Student: The target is a type II toxin-antitoxin system PemK/MazF family toxin: MPRRHRTLISRGEIWDADIPGVGKHPVVVITRDSALTLVTSVVCVLITSSVHGHVAEVEVGREEGLDRASSANCDNIFTLPKTVLTRRRGRLGPSKSVELDRALMVALGLA

The starting antibody Fv, with each chain numbered sequentially, is: VH: QITLKESGPTLVKPTQTLTLTCTVSGFSLEDYSVHWIRQPPGKALEWLGVIRLSGRALYNAAFMSRLTITKDNSKNQVVLTMNNMDPVDTATYYCARNMKGYHYLAYWGQGTLVTVSS VL: DIQMTQSPSSLSASVGDRVTITCKASQDIYRLLAWYQQKPGKAPKLLIYDASNRYTGVPDRFSGSGYGTDFTFTISSLQPEDIATYFCQQGISNHGTFGQGTKLEIK

Modelled complex:
Amino acid sequence: MPRRHRTLISRGEIWDADIPGVGKHPVVVITRDSALTLVTSVVCVLITSSVHGHVAEVEVGREEGLDRASSANCDNIFTLPKTVLTRRRGRLGPSKSVELDRALMVALGLA
Amino acid sequence: QITLKESGPTLVKPTQTLTLTCTVSGFSLEDYSVHWIRQPPGKALEWLGVIRLSGRALYNAAFMSRLTITKDNSKNQVVLTMNNMDPVDTATYYCARNMKGYHYLAYWGQGTLVTVSS
Amino acid sequence: DIQMTQSPSSLSASVGDRVTITCKASQDIYRLLAWYQQKPGKAPKLLIYDASNRYTGVPDRFSGSGYGTDFTFTISSLQPEDIATYFCQQGISNHGTFGQGTKLEIK
């Protein structure tokens, strides 16, 4: 079978995305790794340059591939086709990956 | 190559305000958090707070009423201000930077001893 | 807030001994624990991160283990230069809570 867009996507990676109705924003992929090769869409958290310090936010910056101090706001969750993920910018390090997991639990009322 | 250095007064009178400056080199304050930690002579490390990439600070609740941490990214400086100093605040004060990808403190300044006495 | 409790508070051992220090977190911190060495008059040095990973330049005699709330730091064969105070720290949040420390002396 031909492989047209075979960029491997992993949980915790940060990608530029063309989000319908929202525009171009970086996102962090939160779909579990075991599903990522099987699905055509992924669940993501929006990243913006607005940092409010909320318990559902994770601060990200140049280490993760952003141009400036930004936040992943776990109250802003999108399901996006893989095809709108245009460029990988980086990934969360181990501590911020755990921080993201905790922020998601807060945002979704699971803690 | 990555360095942090604490500077400021070594002697402060009770009730006065302490101001310490951490001057950093080899990294950008836009990319890494900087923490303040103190250690009274012969005692344990006490975490005071952190200034994050965004310029927002988090504080140890025991100190938050009198502690302010700010930064100036262009000057490579992080500033600790602690009001109403008391002799029990006598300690070595350290600034430290996180390890890439983690919250652990991989890079420490040499520390500065601040004595609070009449 | 997360509290970190170290034990013992002090310990005396001979060169060549196996030394074990423990750290207990008041809540689940997964593997997010660091160990530091502080020699008299010096700033702490990071030895172990993520419970079991040696930081750059750390000798193989230093190791760590644990997950959840209970963590162990081990020196497999104590050397004279290992005289120091050892601290654990939780790494799950930006609130950098340390254990009380363990003073290690050599007989």
């Amino acid at each position: 079978m031909p492989r047209r867009h075979r960029t491997l996507i992993s949980r915790g990676e940060i990608w530029d995305a063309d989000i319908p109705g929202v525009g171009k924003h970086p996102v962090v992929v939160i779909t579990r790794d075991s599903a990522l090769t099987l699905v055509t869409s992924v669940v993501c958290v929006l990243i913006t340059s607005s940092v409010h310090g909320h318990v559902a936010e994770v601060e990200v910056g140049r280490e993760e591939g952003l141009d400036r101090a930004s936040s992943a706001n776990c109250d802003n969750i999108f399901t996006l086709p893989k095809t709108v993920l245009t460029r990988r910018r980086g990934r969360l390090g181990p501590s911020k990956s755990v921080e993201l997991d905790r922020a998601l639990m807060v945002a979704l009322g699971l803690a | 190559q990555i360095t942090l250095k604490e500077s400021g007064p070594t002697l402060v009178k009770p009730t006065q305000t302490l101001t310490l400056t951490c001057t950093v080199s080899g990294f950008s304050l836009e990319d890494y958090s900087v923490h303040w930690i103190r250690q009274p002579p012969g005692k344990a490390l006490e975490w005071l707070g952190v200034i994050r990439l965004s310029g927002r600070a988090l504080y140890n609740a025991a100190f938050m009423s009198r502690l302010t941490i700010t930064k100036d990214n262009s000057k490579n400086q992080v500033v600790l201000t602690m009001n109403n100093m008391d002799p029990v605040d006598t300690a070595t004060y350290y600034c430290a930077r996180n390890m890439k990808g983690y919250h652990y403190l991989a890079y420490w300044g040499q520390g500065t001893l601040v004595t609070v006495s009449s | 807030d997360i509290q970190m409790t170290q034990s013992p508070s002090s310990l005396s051992a001979s060169v060549g001994d196996r030394v074990t220090i423990t750290c207990k977190a008041s809540q689940d911190i997964y593997r997010l624990l660091a160990w530091y060495q502080q020699k008299p008059g010096k700033a702490p040095k990071l030895l172990i991160y993520d419970a079991s990973n040696r930081y750059t330049g750390v000798p193989d005699r230093f190791s760590g283990s644990g997950y959840g709330t209970d963590f162990t730091f081990t020196i497999s064969s104590l050397q004279p230069e290992d005289i120091a105070t050892y601290f654990c720290q939780q790494g799950i949040s930006n609130h950098g809570t340390f254990g009380q420390g363990t003073k290690l002396e050599i007989k």

Tutor: All structures and outcomes here are computed, not measured, with each effect judged by comparing predicted interfaces.

Student: What happens in the first step, heavy L53->T with heavy R56->I?

Tutor: The pair ranks about level with the start, which remains the running best. Heavy R56 packs against target H52 and G53 and hydrogen-bonds to the H52 backbone. Isoleucine cannot make that bond and rests on target V51 and H52. Heavy position 53 only grazes the target either way, and heavy S54 loses its backbone hydrogen bond with target E59.

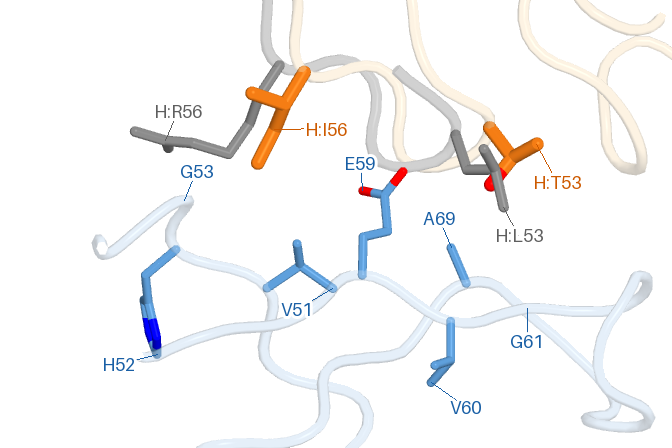
Heavy L53->T and R56->I, with old side chains gray, new ones orange, and target residues including V51, H52 and E59 blue. Here and below, any dashes link polar atoms that lie close in one sampled model; the description keeps to bonds found in a majority of the models.

Student: What about light L32->V?

Tutor: It ranks far lower. Light L32 lies against target V98, and with valine the model cannot place the antibody reliably. The shorter side chain may fail to reach that hydrophobic patch.

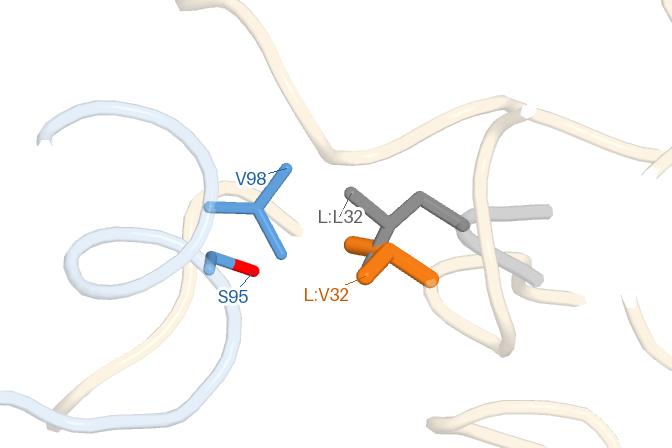
Light L32->V beside target S95 and V98.

Student: And heavy Y102->T?

Tutor: By the model, this variant is much less likely to bind. The tyrosine rests against target P94, whereas threonine yields no dependable complex. Aromatic rings often pack well on proline, and a small polar side chain probably cannot supply that surface.

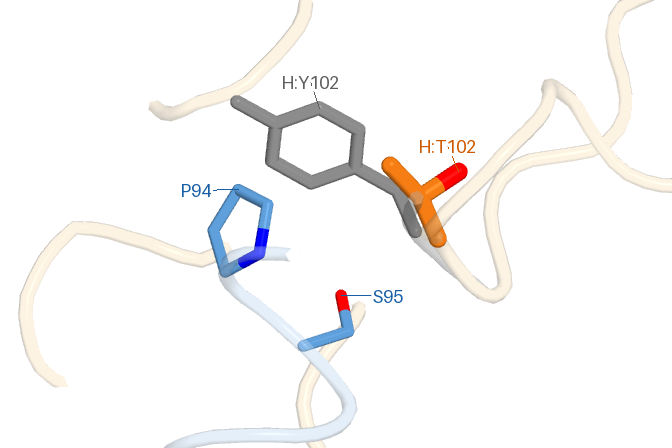
Heavy Y102->T beside target P94 and S95.

Student: How does heavy D31->G fare?

Tutor: The ranking hardly moves, so the aspartate stays. Heavy D31 packs against target R62 and forms a salt bridge with it, while glycine only brushes R62 and E63. New packing between heavy L53 and target V60 may offset the loss.

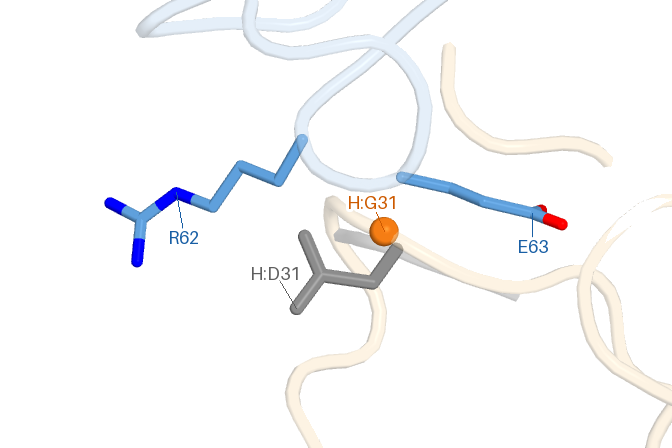
Heavy D31->G near target R62 and E63.

Student: What does heavy H103->Y do?

Tutor: It ranks far higher and becomes the running best. In this CDR-H3 position, histidine already packs against target S95, makes a backbone hydrogen bond with it, and hydrogen-bonds to target E99. Tyrosine keeps all that and adds packing against target K96 and E99. Its larger ring seems to cover more of the helix while still offering a polar tip.

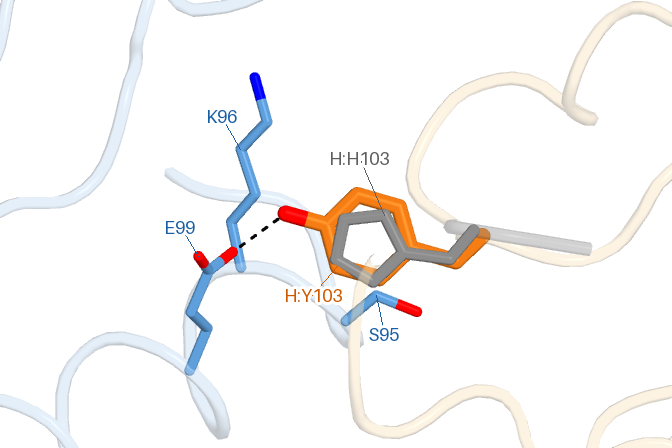
Heavy H103->Y with target S95, K96 and E99.

Student: On that design, what comes of heavy K100->R with light I92->L?

Tutor: Together they rank lower, and neither is kept. Arginine retains the lysine's packing against target E63 and adds a hydrogen bond to its backbone. Leucine, like isoleucine, touches target V98 and R102. These contacts do not explain the drop, and either mutation could be responsible.

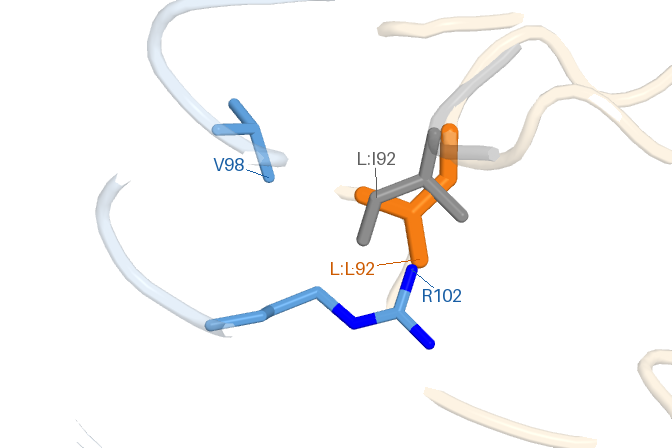
Light I92->L beside target V98 and R102.

Student: How about heavy Y103->L?

Tutor: Binding becomes much less likely, by the model. Tyrosine spans target S95, K96 and E99, but leucine gives no trustworthy placement. It has neither a ring nor a hydrogen-bonding side chain, which suggests that hydrophobic bulk alone is insufficient here.

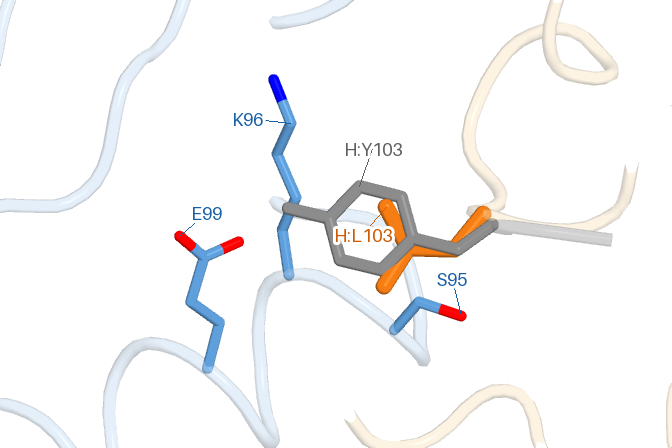
Heavy Y103->L with target S95, K96 and E99.

Student: And light I92->M?

Tutor: It roughly ties with the running best and is not carried forward. Methionine meets target V98 and R102 just as isoleucine does, so a longer, more flexible chain apparently adds little at this CDR-L3 position.

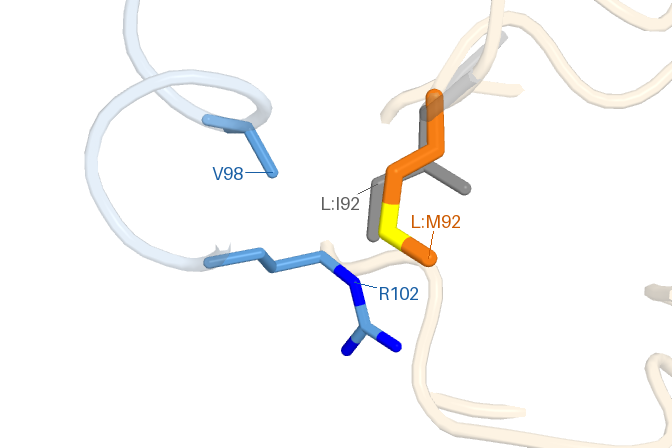
Light I92->M next to target V98 and R102.

Student: What follows from heavy K100->H?

Tutor: The rank is essentially unchanged, and lysine stays. Both residues lean against target E63. In the variant, heavy Y32 also packs against E63 and heavy N98 hydrogen-bonds to it, with no net benefit. A full positive charge seems unnecessary at heavy position 100.

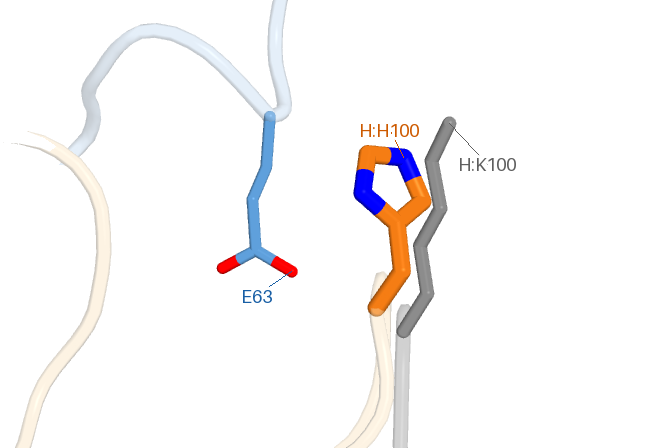
Heavy K100->H beside target E63.

Student: What about heavy Y102->G together with light L32->H?

Tutor: That combination ranks far lower. In the running best, both residues pack against target P94, and light L32 also covers target V98. The variant docks differently, with glycine skimming target E63 and histidine lying against target R91. Losing the nonpolar cover over P94 may cause the shift, though this step cannot separate the mutations.

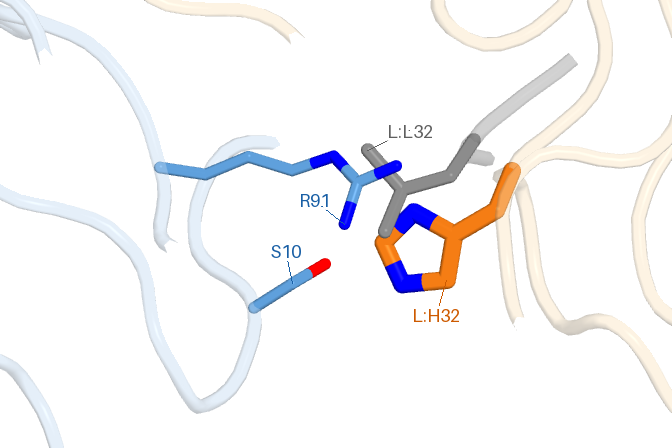
Light L32->H with target S10 and R91, the old binder overlaid on the new pose.

Student: And heavy D31->P with heavy S54->R?

Tutor: The model finds this design much less likely to bind. Heavy D31 forms a salt bridge with target R62, while heavy S54 touches target V51 and hydrogen-bonds to E59. No reliable arrangement emerges after the mutations. Since glycine is tolerated at heavy position 31, crowding by arginine or loop strain from proline is a likelier cause than the missing aspartate.

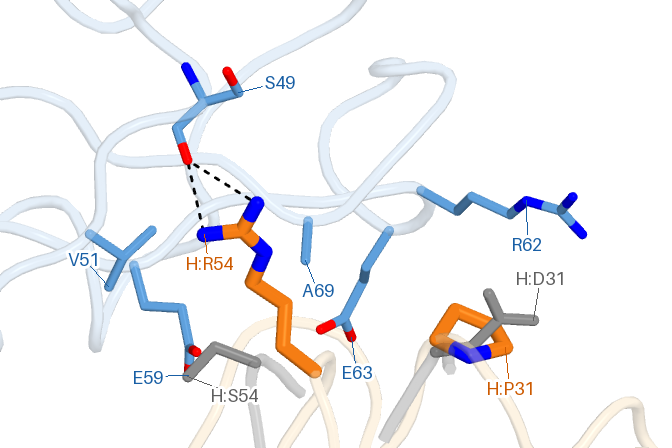
Heavy D31->P and S54->R among target residues including V51, E59 and R62.

Student: How do heavy S54->A and heavy R56->I fare together?

Tutor: They rank higher, and both join the running best. Alanine gives up the serine's side-chain hydrogen bond to target E59 but keeps the backbone bond and the packing against V51. Isoleucine loses the arginine's bond to the target H52 backbone, still touches H52 and G53, and adds V51. Heavy L53 also gains packing and a backbone hydrogen bond with target E59. A less polar CDR-H2 may settle better here, but neither mutation is tested alone.

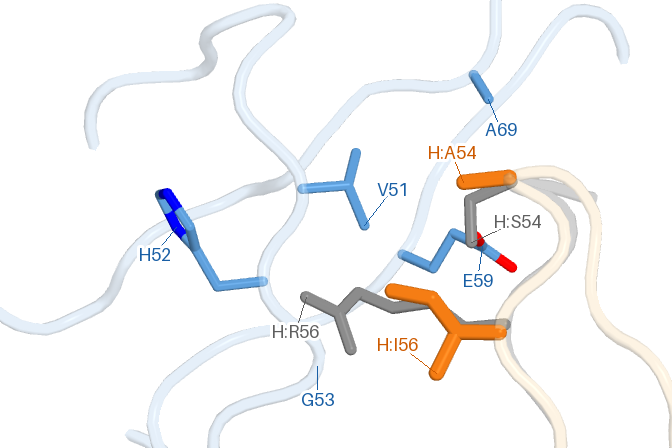
Heavy S54->A and R56->I near target V51, H52, G53 and E59.

Student: What happens with heavy G101->Q and heavy Y103->R?

Tutor: This pair ranks below the running best. Glutamine keeps the glycine's backbone hydrogen bond to target E63 and packs there, but the backbone-to-backbone bond with target S95 disappears. Arginine replaces the tyrosine's broad contact with a salt bridge to target E99. Charge pairing apparently does not repay the combined losses along the helix.

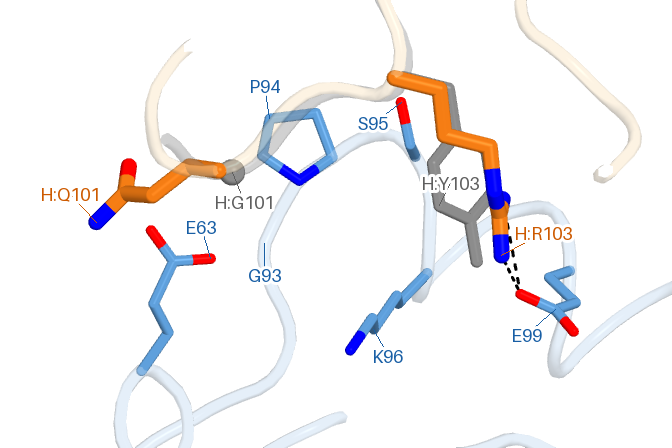
Heavy G101->Q and Y103->R with target residues including E63, S95 and E99.

Student: And light I92->V?

Tutor: By the model it is more likely to bind, making it the running best. Valine keeps the packing against target V98 but no longer packs against R102, which gains a backbone hydrogen bond with light D28. Isoleucine, leucine and methionine all press on R102, so the smaller side chain may free it to meet CDR-L1.

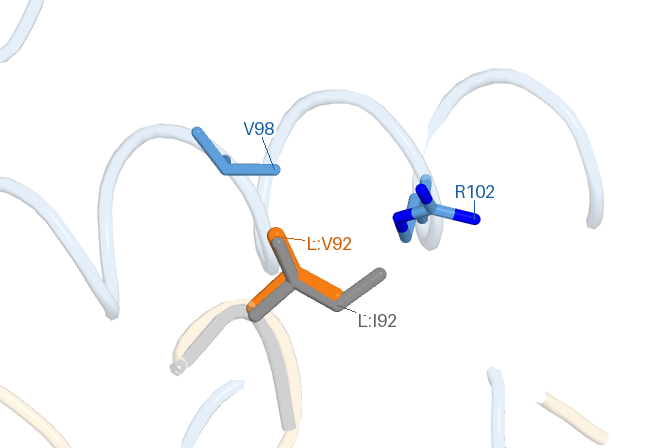
Light I92->V beside target V98 and R102.

Student: What does light I29->W do?

Tutor: The design falls far down the ranking. Isoleucine has no consistent target contact, whereas tryptophan reaches target E99 and R102. Heavy R52 gains a salt bridge with target E59, and light S93 a backbone bond with E99. However, light Q27 loses its hydrogen bond to target R102, light L32 its packing against P94, and light G91 its backbone bond to S95. The bulky ring probably displaces its neighbours.

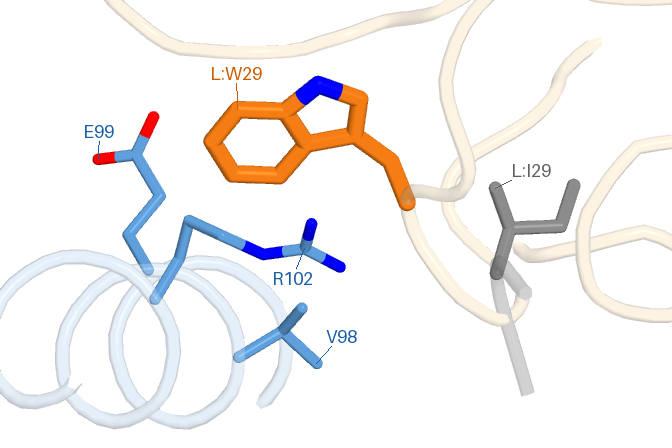
Light I29->W near target V98, E99 and R102.

Student: How about heavy L53->Q?

Tutor: It is much less likely to bind, according to the model. Glutamine keeps the backbone hydrogen bond with target E59 but loses the leucine's packing there, while heavy R52 gains a salt bridge to E59 and heavy Y32 packs against target E63. The lost packing may matter in this version of the loop, but threonine is tolerated in the first step's pair, and the contacts do not fully explain so large a fall.

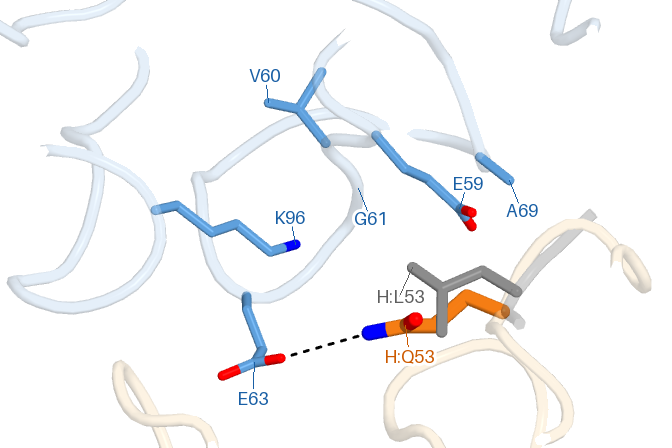
Heavy L53->Q among target residues including E59, V60 and A69.

Student: And heavy Y102->G with light D28->P?

Tutor: The variant ranks lower and is set aside. Proline preserves the aspartate's backbone bond with target R102, but glycine loses the tyrosine's packing against P94 and only skirts target E63 and S95. Heavy G101 and Y103 lose their backbone bonds with S95, and light Q27 its bond with R102. Removing the ring may loosen CDR-H3, although proline could contribute.

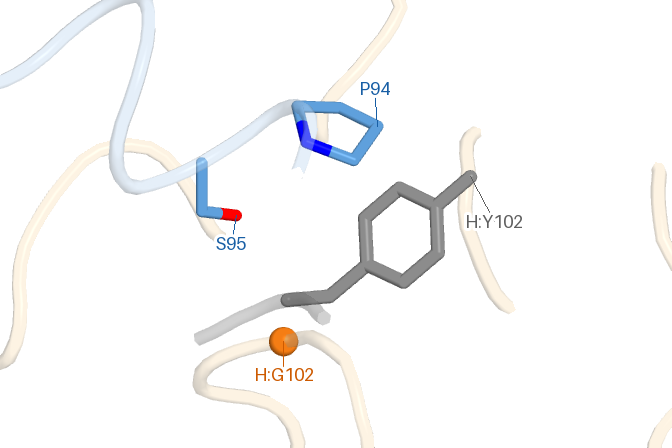
Heavy Y102->G beside target P94 and S95.

Student: Which design is best overall?

Tutor: The one carrying heavy S54->A, R56->I and H103->Y with light I92->V. It ranks far above the start, and its interface is predicted with confidence: VH: QITLKESGPTLVKPTQTLTLTCTVSGFSLEDYSVHWIRQPPGKALEWLGVIRLAGIALYNAAFMSRLTITKDNSKNQVVLTMNNMDPVDTATYYCARNMKGYYYLAYWGQGTLVTVSS VL: DIQMTQSPSSLSASVGDRVTITCKASQDIYRLLAWYQQKPGKAPKLLIYDASNRYTGVPDRFSGSGYGTDFTFTISSLQPEDIATYFCQQGVSNHGTFGQGTKLEIK

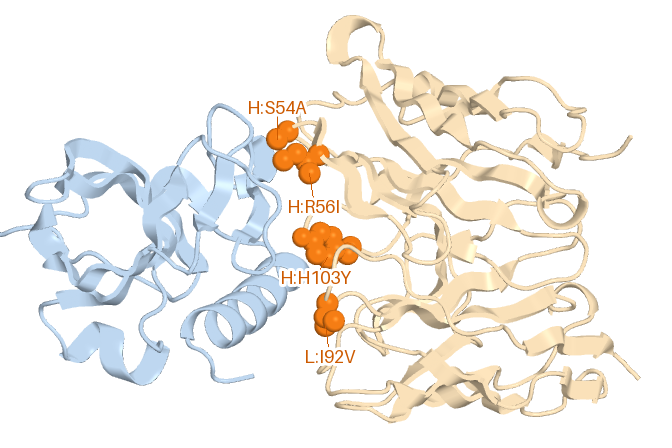
The whole final complex, with the target pale blue, the binder pale orange, and side chains that differ from the start as orange spheres.

Student: So what does this target want from a binder?

Tutor: The predictions favor close coverage of the target helix from P94 to R102. That means tyrosine at heavy 102 against P94, tyrosine at heavy 103 across S95, K96 and E99, and heavy G101 bonding backbone to backbone with S95. On the light chain, they favor leucine at 32 over target P94 and V98, and a compact valine at 92, with light Q27 and D28 bonding to target R102.

Around target V51, H52 and E59, they favor a nonpolar set of heavy L53, a small A54 and I56, with backbone hydrogen bonds holding E59. Heavy 31 and 100, facing target R62 and E63, appear more forgiving.

They disfavor shrinking heavy Y102 or light L32, replacing heavy Y103 with leucine, putting glutamine at heavy 53, and placing a bulky tryptophan at light 29. In these predictions, an added salt bridge or hydrogen bond does not make up for disturbed packing and backbone contacts.